Minibinder variants against malonate decarboxylase acyl carrier protein

The site on the malonate decarboxylase acyl carrier protein from Psychrobacter is largely helical and mixes nonpolar, polar and charged side chains. A binder has to fit this surface while compensating for the water it strips from polar groups. The starting design is a helical minibinder of 91 residues.

Target sequence: MNLINYTFKSEPFDVTTKDVICGVVGSGNLEILVSALDDNEQSKFMINTSVAGFDHIWEAVIQEFVNRYAVGGLQFEINDMGATPAVVSLRLSQAINILEGEAHE

Starting binder: SKNFSVEEQLEMQGELIEALGESLAENMKEFKENAGDKKKQKRIVNQALSEITEVEKILAVQLPQVPDKKVDKLLARDRKFFEKLLEKLNQ

This is the structural model for those sequences.
Amino acid sequence: MNLINYTFKSEPFDVTTKDVICGVVGSGNLEILVSALDDNEQSKFMINTSVAGFDHIWEAVIQEFVNRYAVGGLQFEINDMGATPAVVSLRLSQAINILEGEAHE
Amino acid sequence: SKNFSVEEQLEMQGELIEALGESLAENMKEFKENAGDKKKQKRIVNQALSEITEVEKILAVQLPQVPDKKVDKLLARDRKFFEKLLEKLNQ
């Protein structure tokens, strides 16, 4: 397993939630856990991947996600056992939409 | 910004479409389980539509060398299906 960490400047996530754990599991080979971060002008991404040597691809994928979503104050633990970066992008958007959907009731 | 090979992009496309299909099936299961709660059903349908749109963006940005009309038609069909559900909820 290879551990990759990123921190991005990001506008605050729009919804107030307490200590949120949101697990998104796709096909049993990818898990994304979302939790709160004290600094709501940053987002953190901890990527545990089974594939080495793709750091630039992961950074580009996560940067694109952060450009489209205001996720400041959230941290993401991504456990990847063989998902592709495209699937990770989809699962990240799913996690945010779940969090936003439950709060906009 | 190193390219994936065409073969890698085809594999990524297939996995992406499979992941979307599984997610939309889960959305439909939740939709049915929430009969009688229009607000929650609308949220589930809007989530499905958002996922279809996200997949279209991923295909355009990450997999530009493998355009596929069959995939485009599948996404359009699925979008229309969920749009009809939303229309029924709004009546």
């Amino acid at each position: 397993m290879n551990l990759i960490n990123y921190t991005f400047k990001s506008e605050p996530f729009d919804v107030t939630t307490k200590d949120v754990i949101c697990g998104v599991v796709g096909s049993g080979n990818l898990e994304i856990l979302v939790s709160a971060l004290d600094d709501n002008e940053q987002s953190k991404f901890m990527i545990n991947t089974s594939v080495a040597g793709f750091d630039h691809i992961w950074e580009a994928v996560i940067q694109e996600f952060v450009n489209r979503y205001a996720v400041g104050g959230l941290q993401f633990e991504i456990n990847d056992m063989g998902a592709t970066p495209a699937v990770v992008s989809l699962r990240l958007s799913q996690a945010i939409n779940i969090l936003e959907g439950e709060a906009h009731e | 910004s190193k390219n994936f090979s065409v073969e890698e992009q085809l594999e990524m496309q297939g996995e992406l479409i499979e992941a979307l299909g599984e997610s939309l099936a889960e959305n439909m299961k939740e939709f049915k389980e929430n009969a009688g709660d229009k607000k929650k059903q609308k949220r589930i349908v809007n989530q499905a539509l958002s996922e279809i749109t996200e997949v279209e963006k991923i295909l355009a940005v990450q997999l530009p060398q493998v355009p596929d009309k069959k995939v485009d038609k599948l996404l359009a069909r699925d979008r229309k299906f969920f749009e009809k559900l939303l229309e029924k909820l709004n009546q």

All structures and binding effects here are computed by a model, not measured. Each round applies mutations to the parent sequence, the best binder so far, and is judged against it.

Round 1. S23Q/E54W is expected to give a weaker binder. It lengthens a polar side chain in binder helix 1 and replaces an acid in helix 2 with a bulky indole. Neither the start nor the variant can be placed reliably on the target, so contacts offer no explanation.

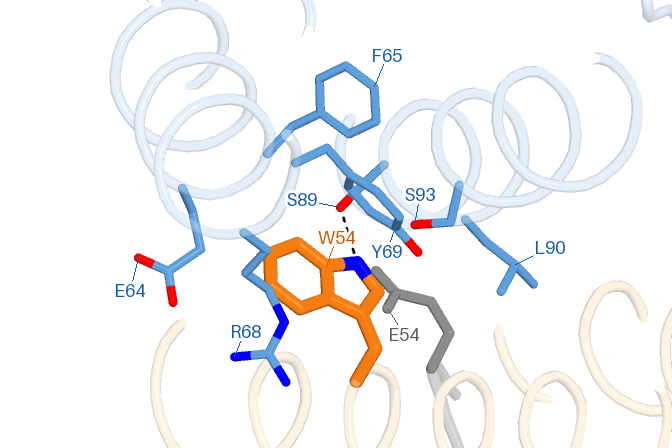
E54W, with the old side chain in gray, the new one in orange and target residues in blue, including Arg68, Leu90 and Ser93. Only one of the repeated predictions is pictured each time, with dashes for its possible hydrogen bonds; a bond that most other predictions lack is treated as absent in the text.

Round 2. Q62R is expected to hurt. A neutral amide in binder helix 2 becomes a longer, positively charged group. The binding geometry is uncertain before and after, leaving the cause unknown, and the start remains the parent sequence.

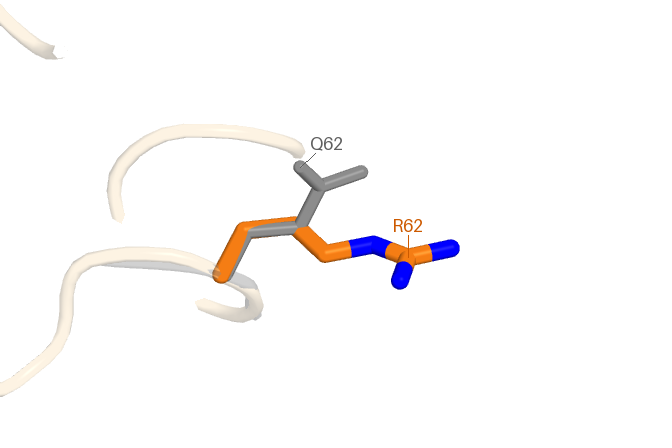
Q62R, with the old binder laid onto the new pose and no target residue close enough to draw.

Round 3. With K57R, the design is expected to be a stronger binder. It now adopts a well-defined position, in which Arg57 of binder helix 2 forms a salt bridge with target Glu64 and lies against target Arg68. The broad guanidinium group may suit this spot because it can pair with an acid while resting beside another arginine, despite their like charges. K57R is carried forward.

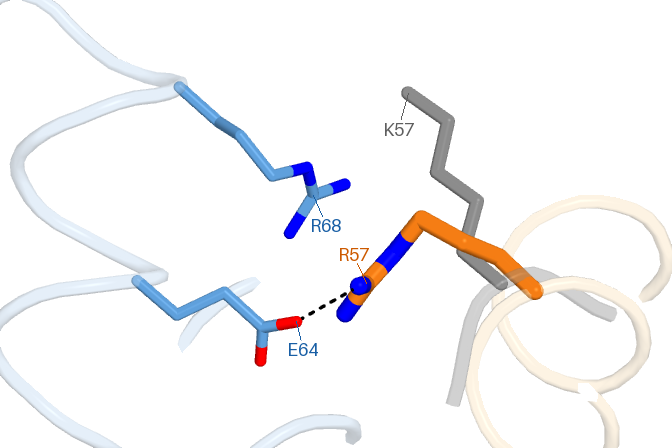
K57R with target Glu64 and Arg68.

Round 4. R43H/Q62Y is expected to hurt considerably. In helix 2 of the parent sequence, Arg43 rests on target Gly101, while Gln62 hydrogen bonds to target Ser89 and the backbone of Ala86. The variant has no dependable placement. Tyrosine may be unable to reproduce the amide's bonds, but either mutation could be responsible.

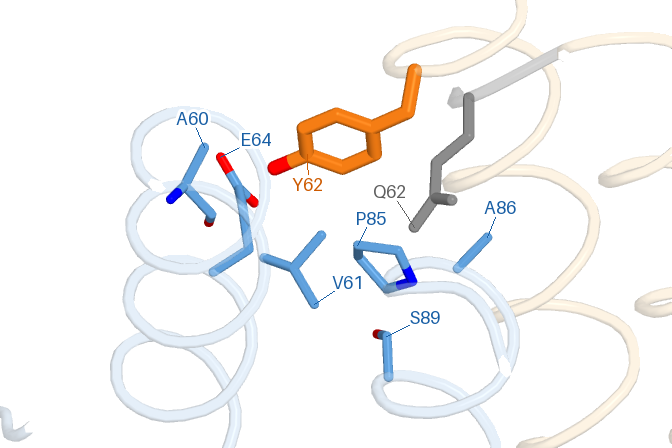
Q62Y with target residues including Pro85, Ala86 and Ser89.

Round 5. A much weaker binder is expected from M12L. Met12, in binder helix 1, lies against target Thr84 and Pro85, and with leucine the complex becomes poorly defined. Both side chains are nonpolar, so methionine's reach and flexibility are probably what matter.

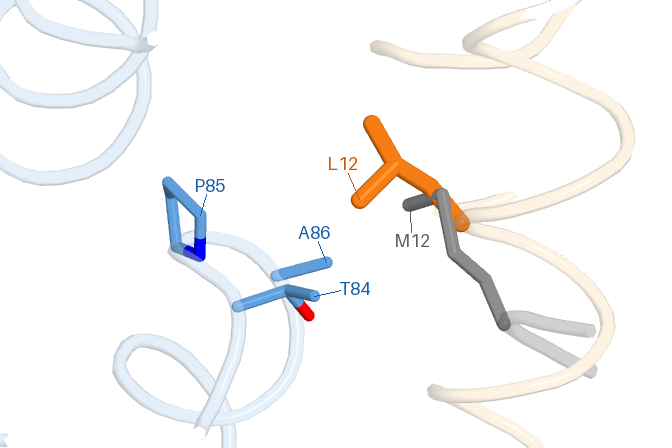
M12L with target Thr84, Pro85 and Ala86.

Round 6. L16F is expected to hurt badly. Leu16 of binder helix 1 nestles against target Ala86 and Leu90, whereas the phenylalanine variant finds no reliable position. A rigid aromatic ring may fit poorly against this part of the target helix.

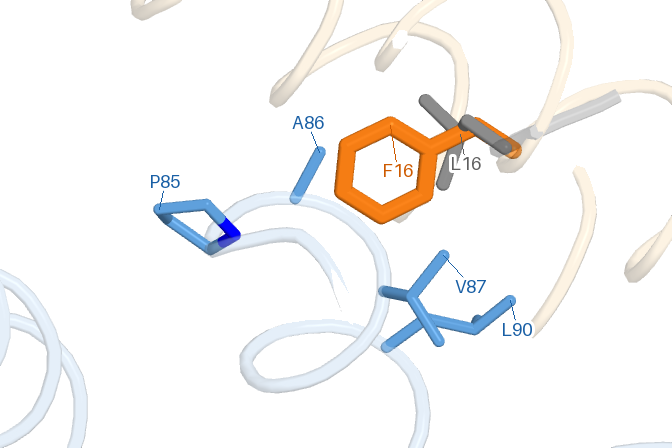
L16F laid onto the earlier design's pose, with target Pro85, Ala86, Val87 and Leu90.

Round 7. E51S is expected to make a much stronger binder. In binder helix 2, Glu51 simply leans on target Gln94, while Ser51 hydrogen bonds to it. Binder Ser23 also gains a hydrogen bond to target Arg91, and binder Glu54 comes against target Leu90. A small, neutral side chain plausibly lets the surfaces settle together without burying a charge. E51S joins the parent sequence.

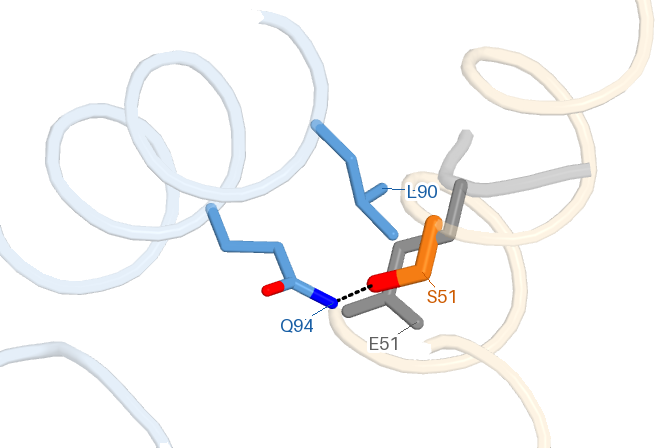
E51S with target Leu90 and Gln94.

Round 8. The A19W variant is expected to be a far weaker binder. Ala19 in binder helix 1 touches target Val87, and tryptophan extends that contact to target Gly26, Ser27 and Arg91. Touching more residues need not mean fitting better, and the indole probably crowds a space suited to a methyl group.

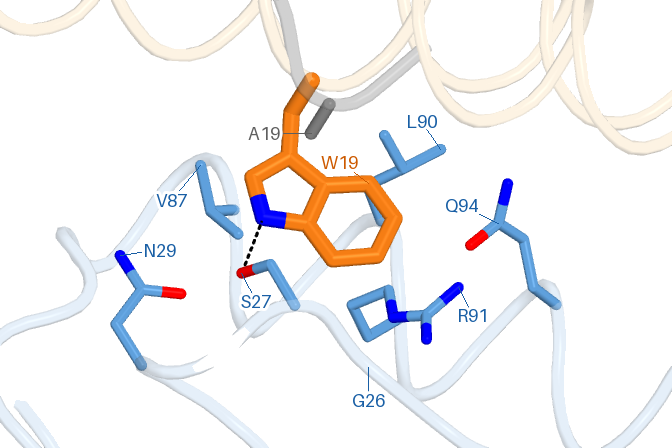
A19W with target residues including Gly26, Ser27, Val87 and Arg91.

Round 9. R43G/E54H is expected to hurt. In binder helix 2, Gly43 gives up arginine's contact with target Gly101 and its salt bridge to target Glu105. Binder His54 stays against target Ser93 but trades the Arg68 salt bridge and Leu90 contact for a hydrogen bond to Asn97. Lost charge pairing or glycine's tendency to loosen helices could contribute, though this round cannot separate the mutations.

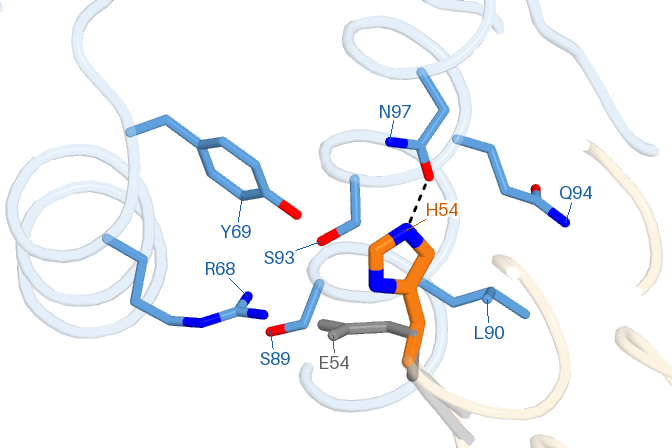
E54H with target residues including Arg68, Leu90, Ser93 and Asn97.

Round 10. K2F/E15T is expected to help. In the binder's N-terminal loop, Lys2 only grazes target His56, whereas Phe2 lies across target Ala60, Val61 and Glu64. In binder helix 1, Glu15 skims target Thr84 and Val87, while Thr15 sits against Thr84 and hydrogen bonds to it. The gain could come from burying the ring, from the closer fit at position 15, or from both. Both mutations are carried forward.

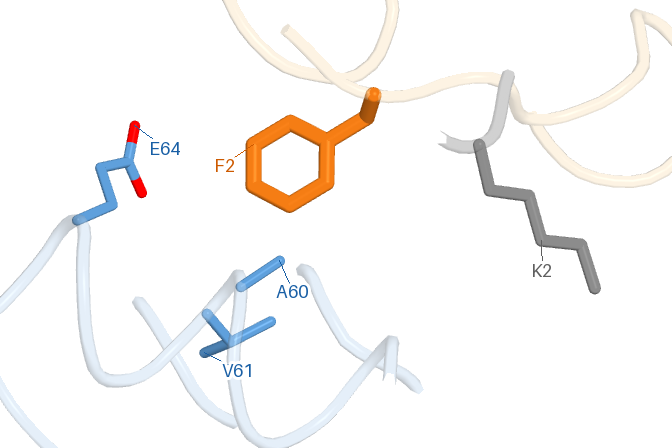
K2F, with the old binder laid onto the new pose, beside target Ala60, Val61 and Glu64.

Round 11. T15S is expected to make little difference. Binder Ser15 keeps the hydrogen bond to target Thr84 but loses the snug contact, suggesting that threonine's methyl group contributes little. The parent sequence keeps Thr15.

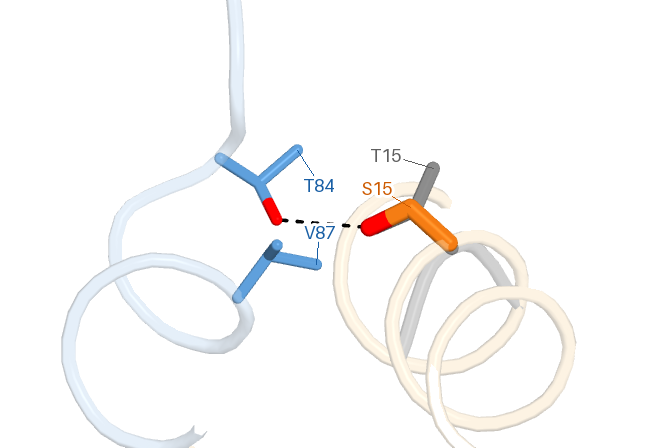
T15S with target Thr84 and Val87.

Round 12. V61K/Q62F is expected to yield a weaker binder. In binder helix 2, Lys61 lies against target Glu64, which valine scarcely reaches. Binder Phe62 touches target Ser89 but cannot keep glutamine's hydrogen bonds to it and to the Ala86 backbone. New hydrogen bonds from binder Ser50, Glu54 and Arg57 to target Asn97, Ser93 and Ser89, respectively, do not compensate. Together with rounds 2 and 4, this suggests that the Gln62 amide matters, although only round 2 changes it alone.

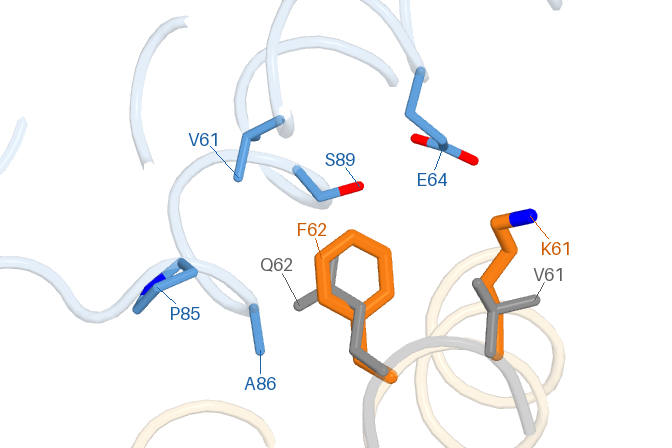
V61K/Q62F with target residues including Glu64, Ala86 and Ser89.

Round 13. No appreciable change in binding is expected from K73S. This position in binder helix 3 makes no lasting contact with the target as either lysine or serine, which fits the outcome. The mutation is not kept.

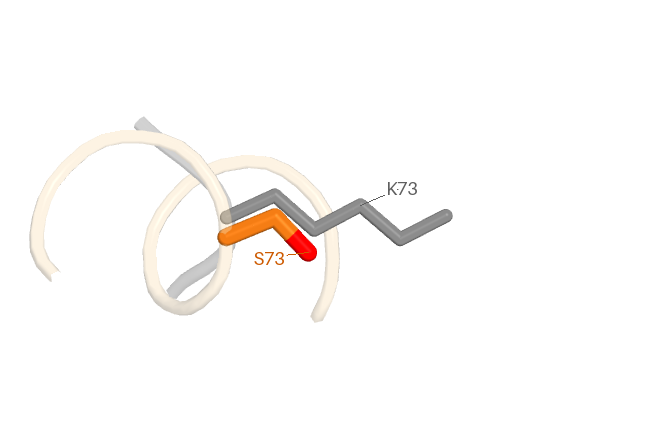
K73S, with no target residue near enough to draw.

Round 14. I58M is expected to hurt substantially. Either side chain at this position in binder helix 2 meets target Ala86, Ser89 and Leu90. Elsewhere, however, binder Phe4 loses contact with target Ile57, and binder Gln62 loses its hydrogen bond to the target Ala86 backbone. Isoleucine's compact, branched shape may hold the binder in an alignment that these other contacts need.

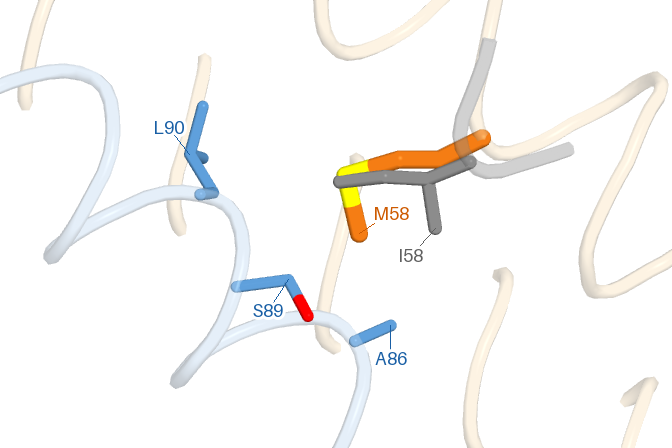
I58M with target Ala86, Ser89 and Leu90.

Round 15. With L16H, a much weaker binder is expected. Binder His16 hydrogen bonds to the backbone of target Ala86 and touches Ala86 and Val87, but lacks leucine's contact with Leu90. Binder Met12 parts from target Thr84 and Pro85, binder Phe4 exchanges target Pro85 for Ala60, and binder Glu8 gains a hydrogen bond to target His56. As in round 6, a ring here seems to disturb the fit well beyond its own position.

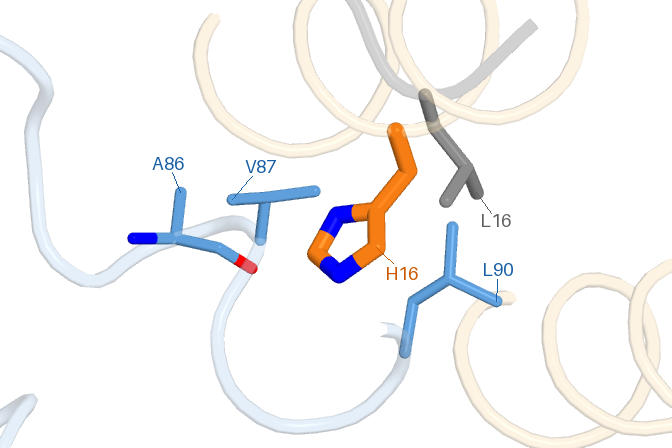
L16H with target Ala86, Val87 and Leu90.

Round 16. T15Y is expected neither to help nor to hurt. Binder Tyr15 rests on target Thr84 without threonine's hydrogen bond, so that bond appears dispensable. Such tolerance hints that Phe2 matters more to the gain in round 10, but removing Glu15 could also be important, and no variant isolates either. Thr15 stays.

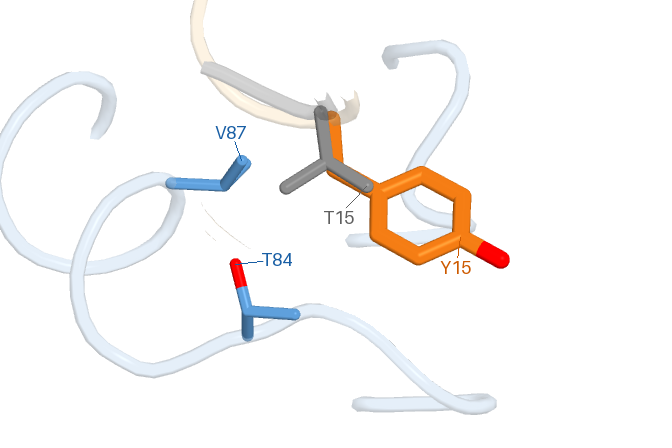
T15Y with target Thr84 and Val87.

Round 17. E54D is expected to leave binding about the same. The shorter binder Asp54 stays against target Ser93, loses the Arg68 salt bridge and Leu90 contact, and hydrogen bonds to Asn97. Binder Arg57 gains a hydrogen bond to target Ser93. Either the new bonds offset the losses or the old contacts are worth little. The parent sequence keeps Glu54.

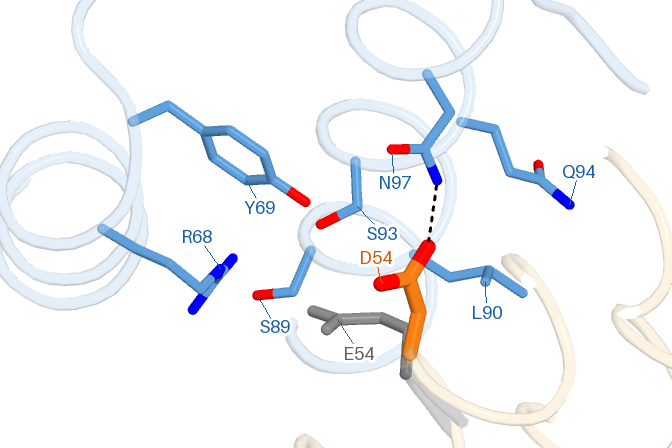
E54D with target residues including Arg68, Leu90, Ser93 and Asn97.

Round 18. R43K/E54S is expected to bind about as well as the parent sequence. Binder Lys43 preserves the salt bridge to target Glu105, though not the Gly101 contact. Binder Ser54 gives up the bridge to target Arg68 and only brushes Tyr69, Leu90 and Ser93. Binder Ser50 gains a hydrogen bond to target Asn97, while binder Glu22 loses its pairing with target Arg91. An acid at position 54 thus seems optional, so round 9 more likely reflects the glycine substitution or histidine's bulk. Neither mutation is kept.

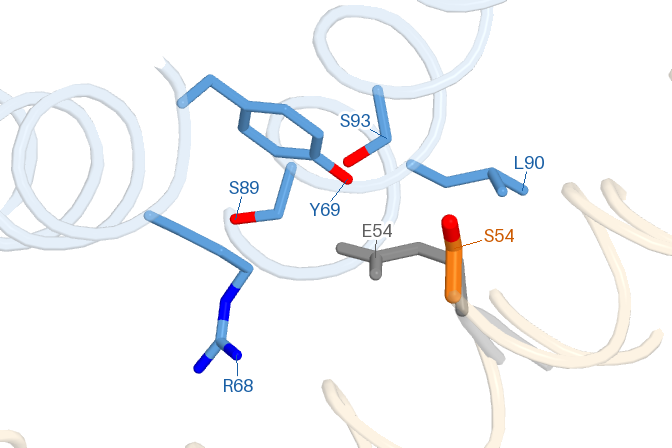
E54S with target residues including Arg68, Tyr69, Leu90 and Ser93.

The best design of the series carries K2F/E15T/E51S/K57R. It is expected to be a much stronger binder than the start, and its interface is predicted with confidence.

Final binder: SFNFSVEEQLEMQGTLIEALGESLAENMKEFKENAGDKKKQKRIVNQALSSITEVERILAVQLPQVPDKKVDKLLARDRKFFEKLLEKLNQ

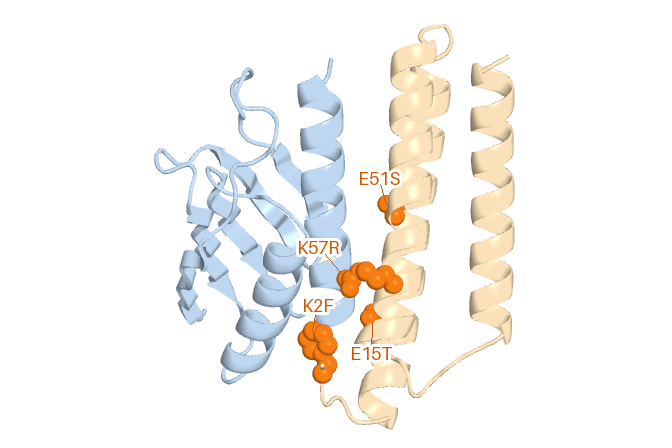
The whole final complex, with the target in pale blue, the binder in pale orange and side chains that differ from the start as orange spheres.

The predictions favor a closely fitted nonpolar core over the target stretch from Thr84 to Leu90. The binder supplies it with a flexible Met12, an aliphatic Leu16, a small Ala19 and a branched Ile58. Rings at 16 or 19 are strongly disfavored, as are even the conservative mutations M12L and I58M. Binder Phe2 and Phe4 extend this surface onto the target helix bearing Ile57 and Val61, though neither is tested alone.

Around the core, the predictions favor a small hydroxyl side chain at binder position 51 for target Gln94, arginine at 57 for target Glu64, and glutamine at 62 for target Ser89 and the Ala86 backbone. A positive residue at binder position 43, facing target Glu105, is probably worth keeping. Binder positions 15 and 73 tolerate the neutral replacements tried, and 54 accepts shorter polar residues. Glutamate at 51 and arginine at 62 are best avoided, and rings at 54 or 62 are suspect, although they appear only alongside other mutations.